A nanobody against a Knr4/Smi1-like domain-containing protein

A tryptophan projected from a helix of the target, a Knr4/Smi1-like domain-containing protein, into a cluster of aromatic rings supplied by a nanobody binder. All structures and binding effects described here were computed, and none was measured.

Target sequence: MRLLARNAPACHARLNPPADPAALRRAEQETGRPLSEGLAGWWRAADGVSPTRPTVGETPFRLFPYGCDPYPVAEALTRRKQYLRALRDTVPPPLADTLEGWLTRCGQDRAGTYYPHDATPLWLPQWLPVAGDGLGGGLFVDLRAGDQYGCVVRHGTMSHGPKPSWPDMETLLAHVADTLEELGRDGDC

Starting binder sequence: EVQLVESGGGVVQPGGSLRLSCAASGFTLGGFFMYWYRQAAGIERELIASIFPGDYKLYVDSVKGRFTISRDNSENTMYLQMNSLRAEDTGLYYCARVTRPGFLSTRVYYYWGQGTLVTVSS

The predicted pose of the binder on its target:
Amino acid sequence: MRLLARNAPACHARLNPPADPAALRRAEQETGRPLSEGLAGWWRAADGVSPTRPTVGETPFRLFPYGCDPYPVAEALTRRKQYLRALRDTVPPPLADTLEGWLTRCGQDRAGTYYPHDATPLWLPQWLPVAGDGLGGGLFVDLRAGDQYGCVVRHGTMSHGPKPSWPDMETLLAHVADTLEELGRDGDC
Amino acid sequence: EVQLVESGGGVVQPGGSLRLSCAASGFTLGGFFMYWYRQAAGIERELIASIFPGDYKLYVDSVKGRFTISRDNSENTMYLQMNSLRAEDTGLYYCARVTRPGFLSTRVYYYWGQGTLVTVSS
Repeated sequence: MRLLARNAPACHARLNPPADPAALRRAEQETGRPLSEGLAGWWRAADGVSPTRPTVGETPFRLFPYGCDPYPVAEALTRRKQYLRALRDTVPPPLADTLEGWLTRCGQDRAGTYYPHDATPLWLPQWLPVAGDGLGGGLFVDLRAGDQYGCVVRHGTMSHGPKPSWPDMETLLAHVADTLEELGRDGDC
Repeated sequence: EVQLVESGGGVVQPGGSLRLSCAASGFTLGGFFMYWYRQAAGIERELIASIFPGDYKLYVDSVKGRFTISRDNSENTMYLQMNSLRAEDTGLYYCARVTRPGFLSTRVYYYWGQGTLVTVSS
């Protein structure tokens, strides 16, 4: 946080205040899973970033990898509901209960499990979107149990990566800090 | 080009069996939500069975216990095994792929085959 303020003051000025503890509890209630320590720690330090206004003719800088900015917890929950609704709207109404049964079965799989699907936007109740690129892609944290609990996965508009991009939020945030330190040395941020 | 081609229809006596095939081209079948529909004369198409990624299967009540959906990803083909056939199972049988081109899309698209005719008669 202090390195961000020193080396990338426009990026630091976008950080929201700490998330309300009630919002973190709501996230656990809605996903049915405890937040990973790294994710909860991140939101306790900053509730994501405020929207970037692009400079005319320039690509906006994004704080997280893959052109993503981190969501406030309330936006994360809104995005999760939107993505689950998109999946549910894909399935014909007579099969709504079947989809719910399938989602329940998938929720018993270990965190980091890959589901090959190319043209059906898949979302699981335990996948909490934490950053977005503004184009329908982003990053999510997989809150299912297992060795990869709390891993960070990149997703596109209809697919997700075959394996986690980072093992946890701490590792992602360390990468962010290293990237910002390099930009500060170059004086471009 | 996405194509679905149904085959295996025919005439069968009540109590008999048929196996329908849905050969897919232009996409990998195993990554999609796939469906069987049927259409009796003068009636709208009705959903009868589905198979989801990971081979999770559903049947409507009228065929449950008699029909089995499956797929062979090495042949890029979906199947419907129909047992204990009844006169009311007579109709044109279609396979379908459902797609939604992203989380932000408001539209769902169905791709259909041409159908294969099943006739159950005494």

Numbering ran sequentially along each chain and followed no antibody scheme. The tryptophan, target Trp102, met binder Phe33 from the CDR1 loop and Phe52, Pro53 and Tyr56 from CDR2. Nearby, target Leu95 lay against binder Tyr35, Leu47 and Leu58, while CDR3 reached across target Ala86, Pro121 and Thr157. Each variant was made from, and compared with, the baseline, meaning the best design up to that point.

Variant 1. Y56H with G102H appeared inconsequential for predicted binding. In CDR2, Tyr56 had rested against target Gly101, Trp102 and Arg105. The smaller histidine kept the Trp102 contact, touched target Thr98 and hydrogen-bonded to its backbone. In CDR3, His102 leaned on target Thr157, which glycine had only grazed. These and other shifts may have offset one another, and the starting design remained the baseline.

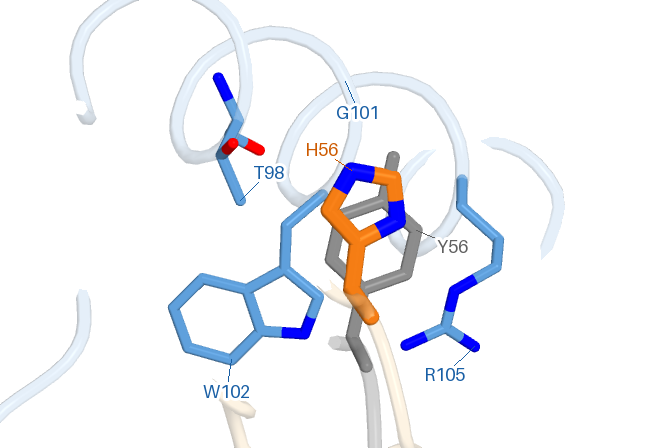
Y56H beside target Thr98, Gly101, Trp102 and Arg105, with the old side chain in gray, the new one in orange and target residues in blue. The close-ups each come from a single predicted structure, whose polar contacts are dashed; the text counts only contacts that most of the models share.

Variant 2. With S50R and R100S installed, the nanobody was predicted to be an inferior binder. Ser50 in CDR2 had scarcely reached target Leu95. Arg100 in CDR3 had lain against target Ala86 and Pro121, hydrogen-bonded to the Ala86 backbone and formed a salt bridge with Asp89. The variant could not be placed reliably on the target. A bulky charge near Leu95, the loss of the Arg100 contacts, or both could have been responsible.

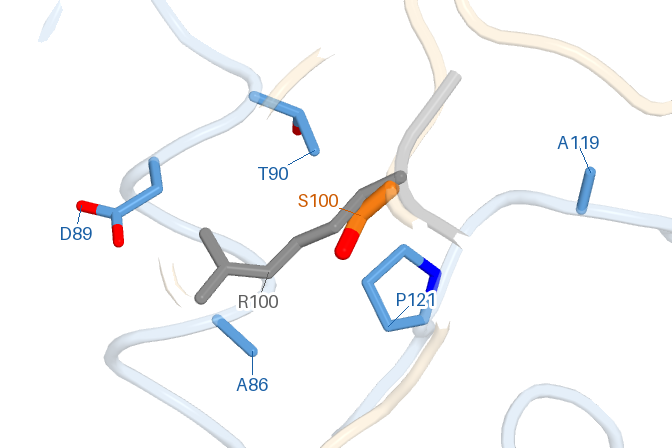
R100S near target Ala86, Asp89 and Pro121.

Variant 3. Y35E was classed by the computation as affinity-lowering. Tyr35 in CDR1 had covered target Pro92 and Leu95, and no dependable bound arrangement emerged with glutamate. Those nonpolar side chains probably favored a broad ring, since they could offer a carboxylate nothing in return for shedding its water.

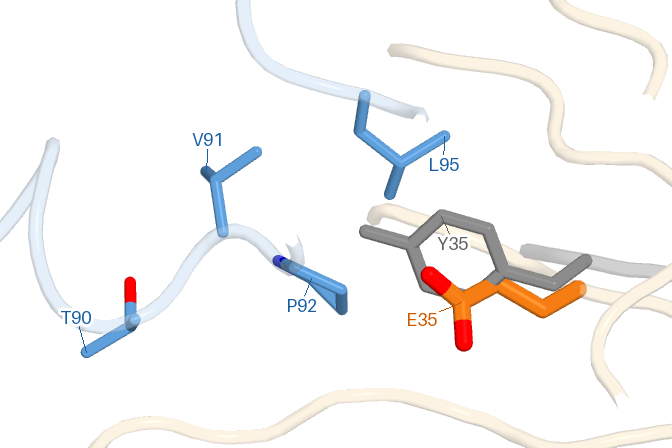
Y35E with target Thr90, Val91, Pro92 and Leu95.

Variant 4. With F33Y, the modeled complex seemed about as tightly bound. Phe33 in CDR1 had nestled among target Leu87, Val91, Trp102 and Thr120. Tyrosine exchanged the Val91 contact for Thr90 and added a hydrogen bond to the backbone of target Pro121. That bond may only have repaid the cost of burying a hydroxyl, and the swap was not kept.

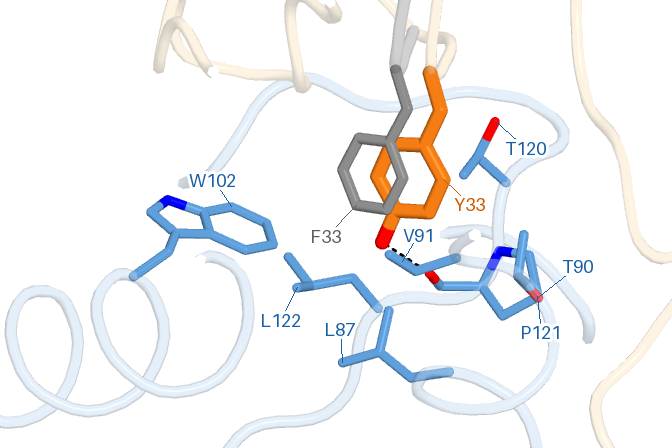
F33Y among target Leu87, Thr90, Val91, Trp102, Thr120 and Pro121.

Variant 5. The modeled complex suggested that F103V left binding essentially unchanged from the baseline. Phe103 in CDR3 had touched target Tyr83, Pro121, Leu122, Trp123 and Thr157, sharing a backbone hydrogen bond with the last. Valine reached only target Tyr83 and Ala86, while binder Thr99 settled against target Ala119. The contacts did not explain why losing the ring mattered so little. Phe103 stayed.

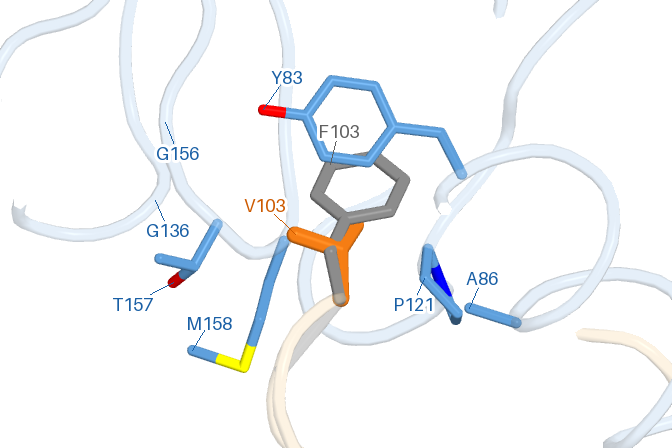
F103V near target Tyr83, Ala86, Pro121 and Thr157.

Variant 6. Following Y56R and R100F, predicted affinity decreased relative to the baseline. The pair removed both the ring beside target Trp102 and the charge paired with target Asp89, and left no trustworthy model of the new contacts. Arg56 might also have been repelled by target Arg105, but this variant could not separate the swaps.

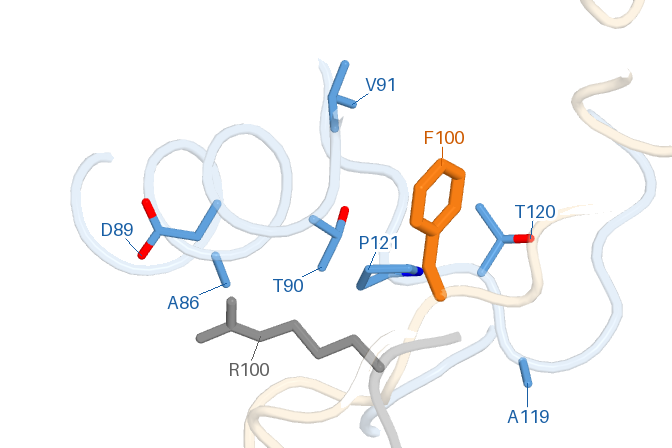
R100F with target Ala86, Asp89, Thr90 and Pro121.

Variant 7. Y35A appeared detrimental to predicted binding. Alanine lacked the ring that had covered target Pro92 and Leu95, and the binder's placement became uncertain. Because a small neutral residue also fared worse than tyrosine, the earlier glutamate result probably reflected more than charge: the lost nonpolar surface seemed to matter too.

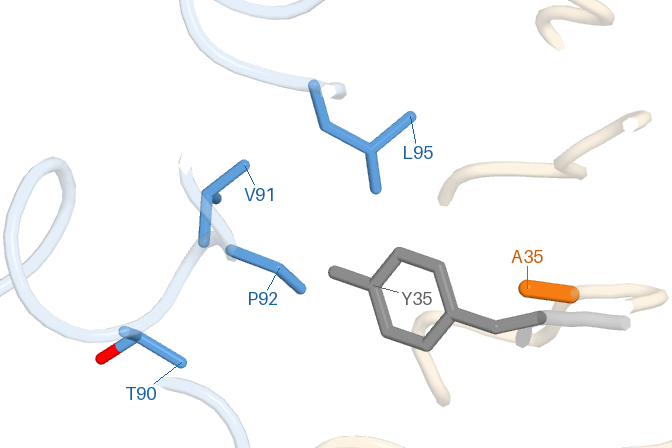
Y35A beside target Pro92 and Leu95.

Variant 8. With T99E and R100L installed, the nanobody was expected to be a poorer binder. These CDR3 neighbors had both hydrogen-bonded to the target backbone, Thr99 at Ala119 and Arg100 at Ala86. Neither a charged glutamate nor a leucine side chain could donate such a bond. This offered a plausible cause, although no reliable complex was available to check it or to apportion the effect.

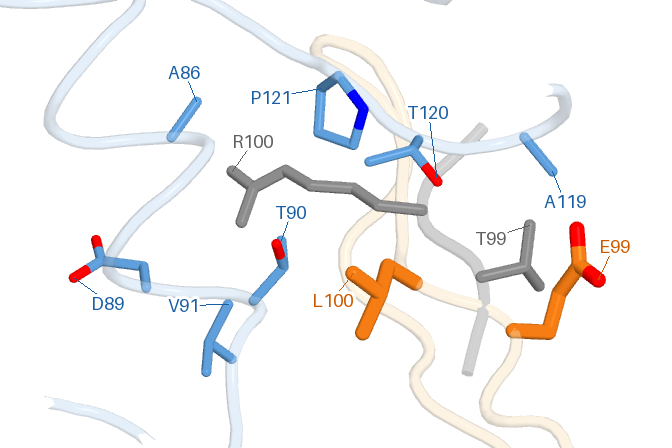
T99E and R100L near target Ala86, Asp89, Ala119 and Pro121.

Variant 9. R100F alone was computed to be affinity-lowering. Phenylalanine could replace neither the salt bridge to target Asp89 nor the hydrogen bond to Ala86, and its own contacts remained unresolved. This swap was thus enough to worsen the prediction without the Y56R that had accompanied it earlier.

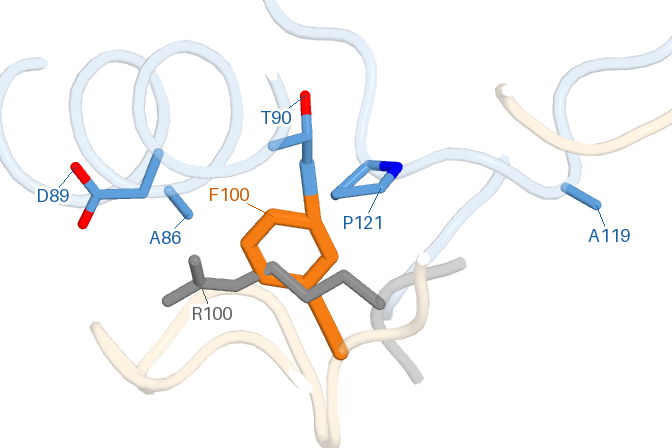
R100F beside target Ala86, Asp89, Ala119 and Pro121.

Variant 10. With R100P, the complex seemed more loosely bound in the prediction. No convincing bound geometry was found. Proline lacked the reach and charge to engage target Asp89, and by removing a backbone NH and restricting rotation it may also have distorted CDR3.

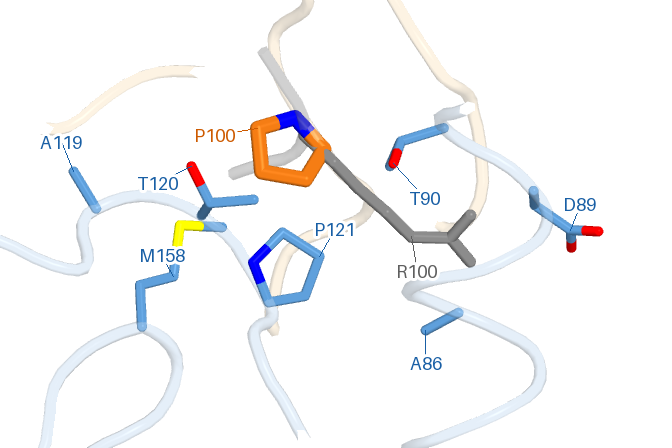
R100P with target Ala86, Asp89, Thr120 and Pro121.

Variant 11. Modeling suggested that R100Y, versus the baseline, loosened binding to the target. Once more the binder had no well-defined position. Although tyrosine could donate a hydrogen bond, its rigid, neutral ring was apparently a poor substitute for the flexible arginine beside target Ala86 and Asp89.

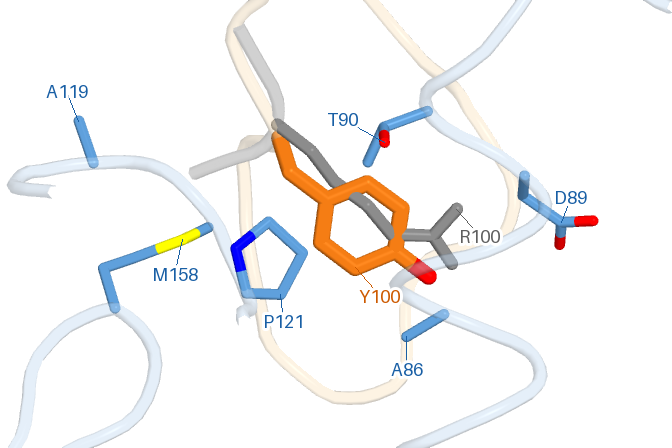
R100Y near target Ala86, Asp89, Pro121 and Met158.

Variant 12. Following G31F, predicted affinity increased greatly. Gly31 in CDR1 had merely brushed the target loop at Pro116, His117 and Asp118, whereas phenylalanine lay against Pro116 and Ala119. CDR3 gained contacts as well, Phe103 with target His155 and Ser159, and Leu104 with target Gln82. The ring probably covered unused nonpolar surface, and replacing a flexible glycine may have steadied CDR1. This variant became the baseline.

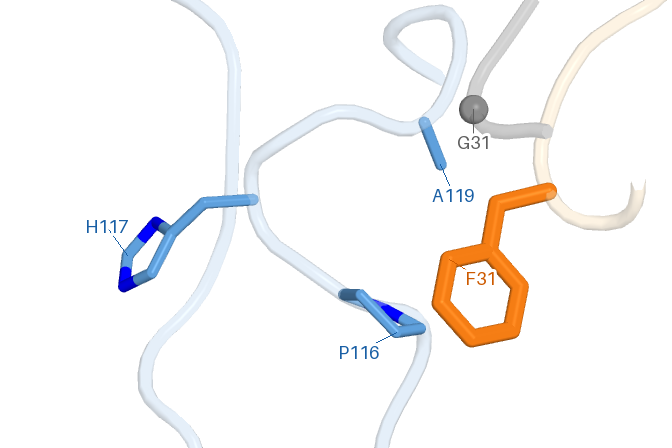
G31F beside target Pro116, His117 and Ala119.

Variant 13. R100L appeared harmful to predicted binding. In the new baseline, Arg100 had stretched along target Ala86, Leu87, Thr90, Thr120 and Pro121, of which leucine retained only Ala86 and Pro121. Binder Leu104 also lost target Gln82. A new hydrogen bond from binder Tyr35 to the target Thr90 backbone, and a contact between binder Val108 and target Asp89, apparently did not compensate. The swap was dropped.

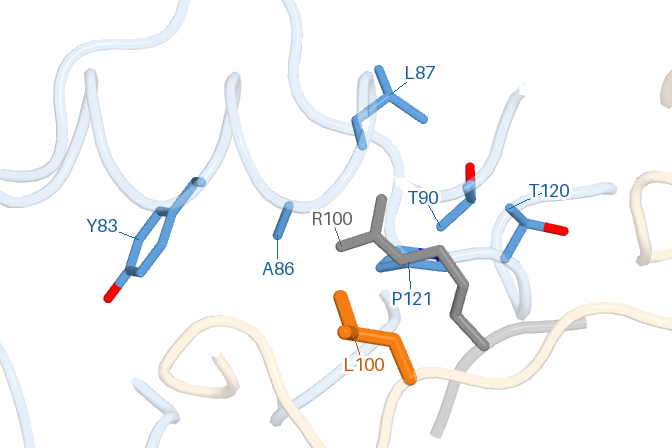
R100L among target Ala86, Leu87, Thr90, Thr120 and Pro121.

Variant 14. With L58N installed, the nanobody was predicted to be a superior binder. Leu58 in CDR2 had touched target Pro94, Leu95 and Thr98. Asparagine rested on Thr98 and hydrogen-bonded to it. Alongside, binder Tyr56 reached Thr98, and the backbone of binder Gly54 formed a hydrogen bond with target Arg105. A polar partner for the threonine may have seated CDR2 better along the helix. L58N joined G31F in the baseline.

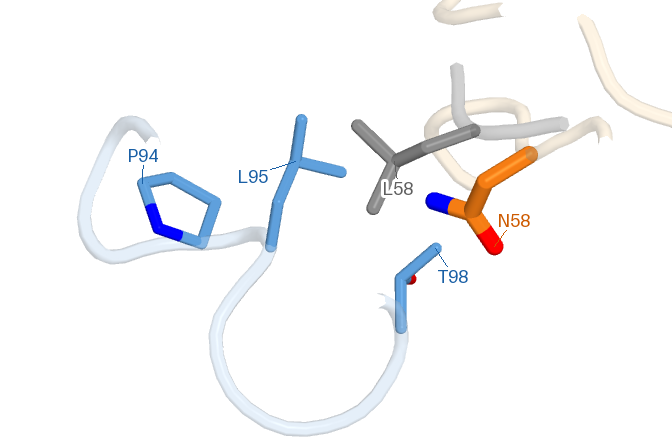
L58N with target Pro94, Leu95 and Thr98.

Variant 15. F32L with R100S was classed by the computation as affinity-enhancing. In CDR1, Phe32 had contacted target Ala119, whereas leucine met His117. Arg100 had touched target Ala86, Thr90 and Pro121 and hydrogen-bonded to the Ala86 backbone. Serine kept Pro121 and formed a main-chain hydrogen bond with the Ala119 backbone, while binder Val108 reached target Asp89. Arginine had shown no salt bridge in this baseline, which perhaps made it easier to replace than in variant 2. Neither swap was tested alone, so neither could be credited separately, and both were carried forward.

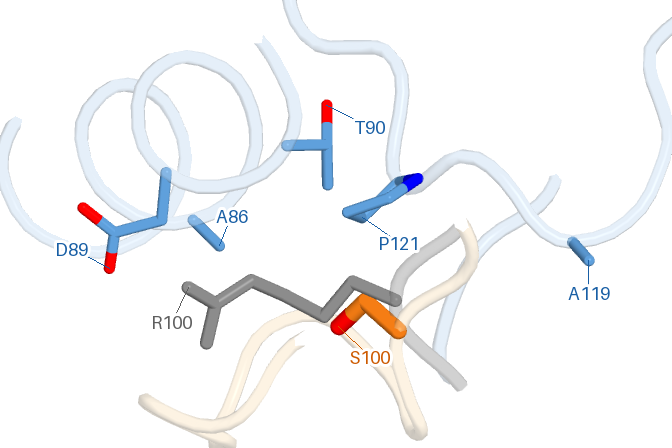
R100S beside target Ala86, Thr90, Ala119 and Pro121.

Variant 16. With N58L, the modeled complex seemed far more loosely bound. Leucine touched target Leu95 and Thr98, as asparagine had in this baseline, but could not hydrogen-bond to Thr98. Together with variant 14, the reversal pointed to that polar interaction as the likely advantage of Asn58, which was retained.

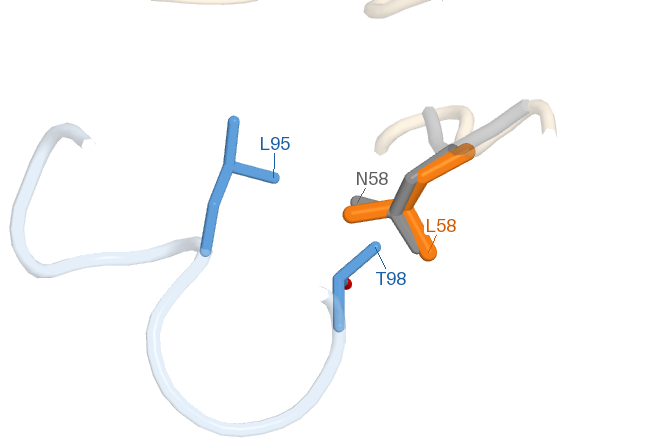
N58L near target Leu95 and Thr98.

The best design was variant 15, which carried G31F, F32L, L58N and R100S. It was predicted to bind far better than the start, and its interface was modeled with confidence.

Final binder sequence: EVQLVESGGGVVQPGGSLRLSCAASGFTLGFLFMYWYRQAAGIERELIASIFPGDYKNYVDSVKGRFTISRDNSENTMYLQMNSLRAEDTGLYYCARVTSPGFLSTRVYYYWGQGTLVTVSS

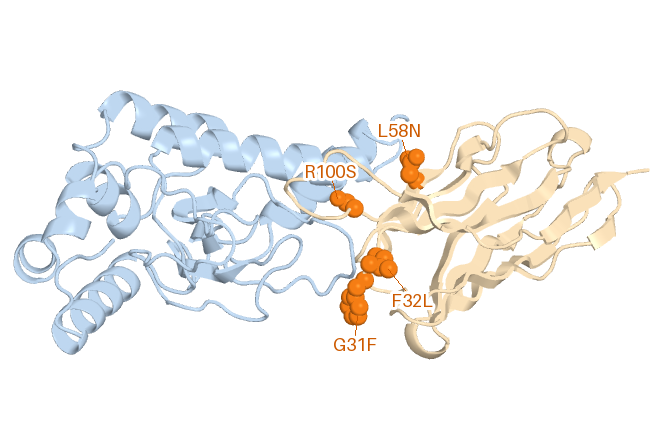
The whole final complex, with the target in pale blue, the binder in pale orange and the side chains that differ from the start as orange spheres.

Overall, the predictions favored a binder that covered this target's nonpolar surface with rings and met its polar groups selectively. Binder Phe33, Phe52 and Tyr56 surrounded target Trp102, with tyrosine tolerated at position 33. Position 35 favored its tyrosine over target Pro92 and Leu95, and position 31 strongly favored phenylalanine over glycine beside target Pro116. Position 58 favored asparagine, a hydrogen-bonding partner for target Thr98. Binder Phe103 made broad contact, yet valine did about as well in the starting design.

The preference at binder position 100 depended on context. Arginine was favored at the start, and serine only in the company of Phe31, Leu32 and Asn58. The predictions argued against aromatic residues, proline or leucine at 100, glutamate or alanine at 35, and leucine at 58.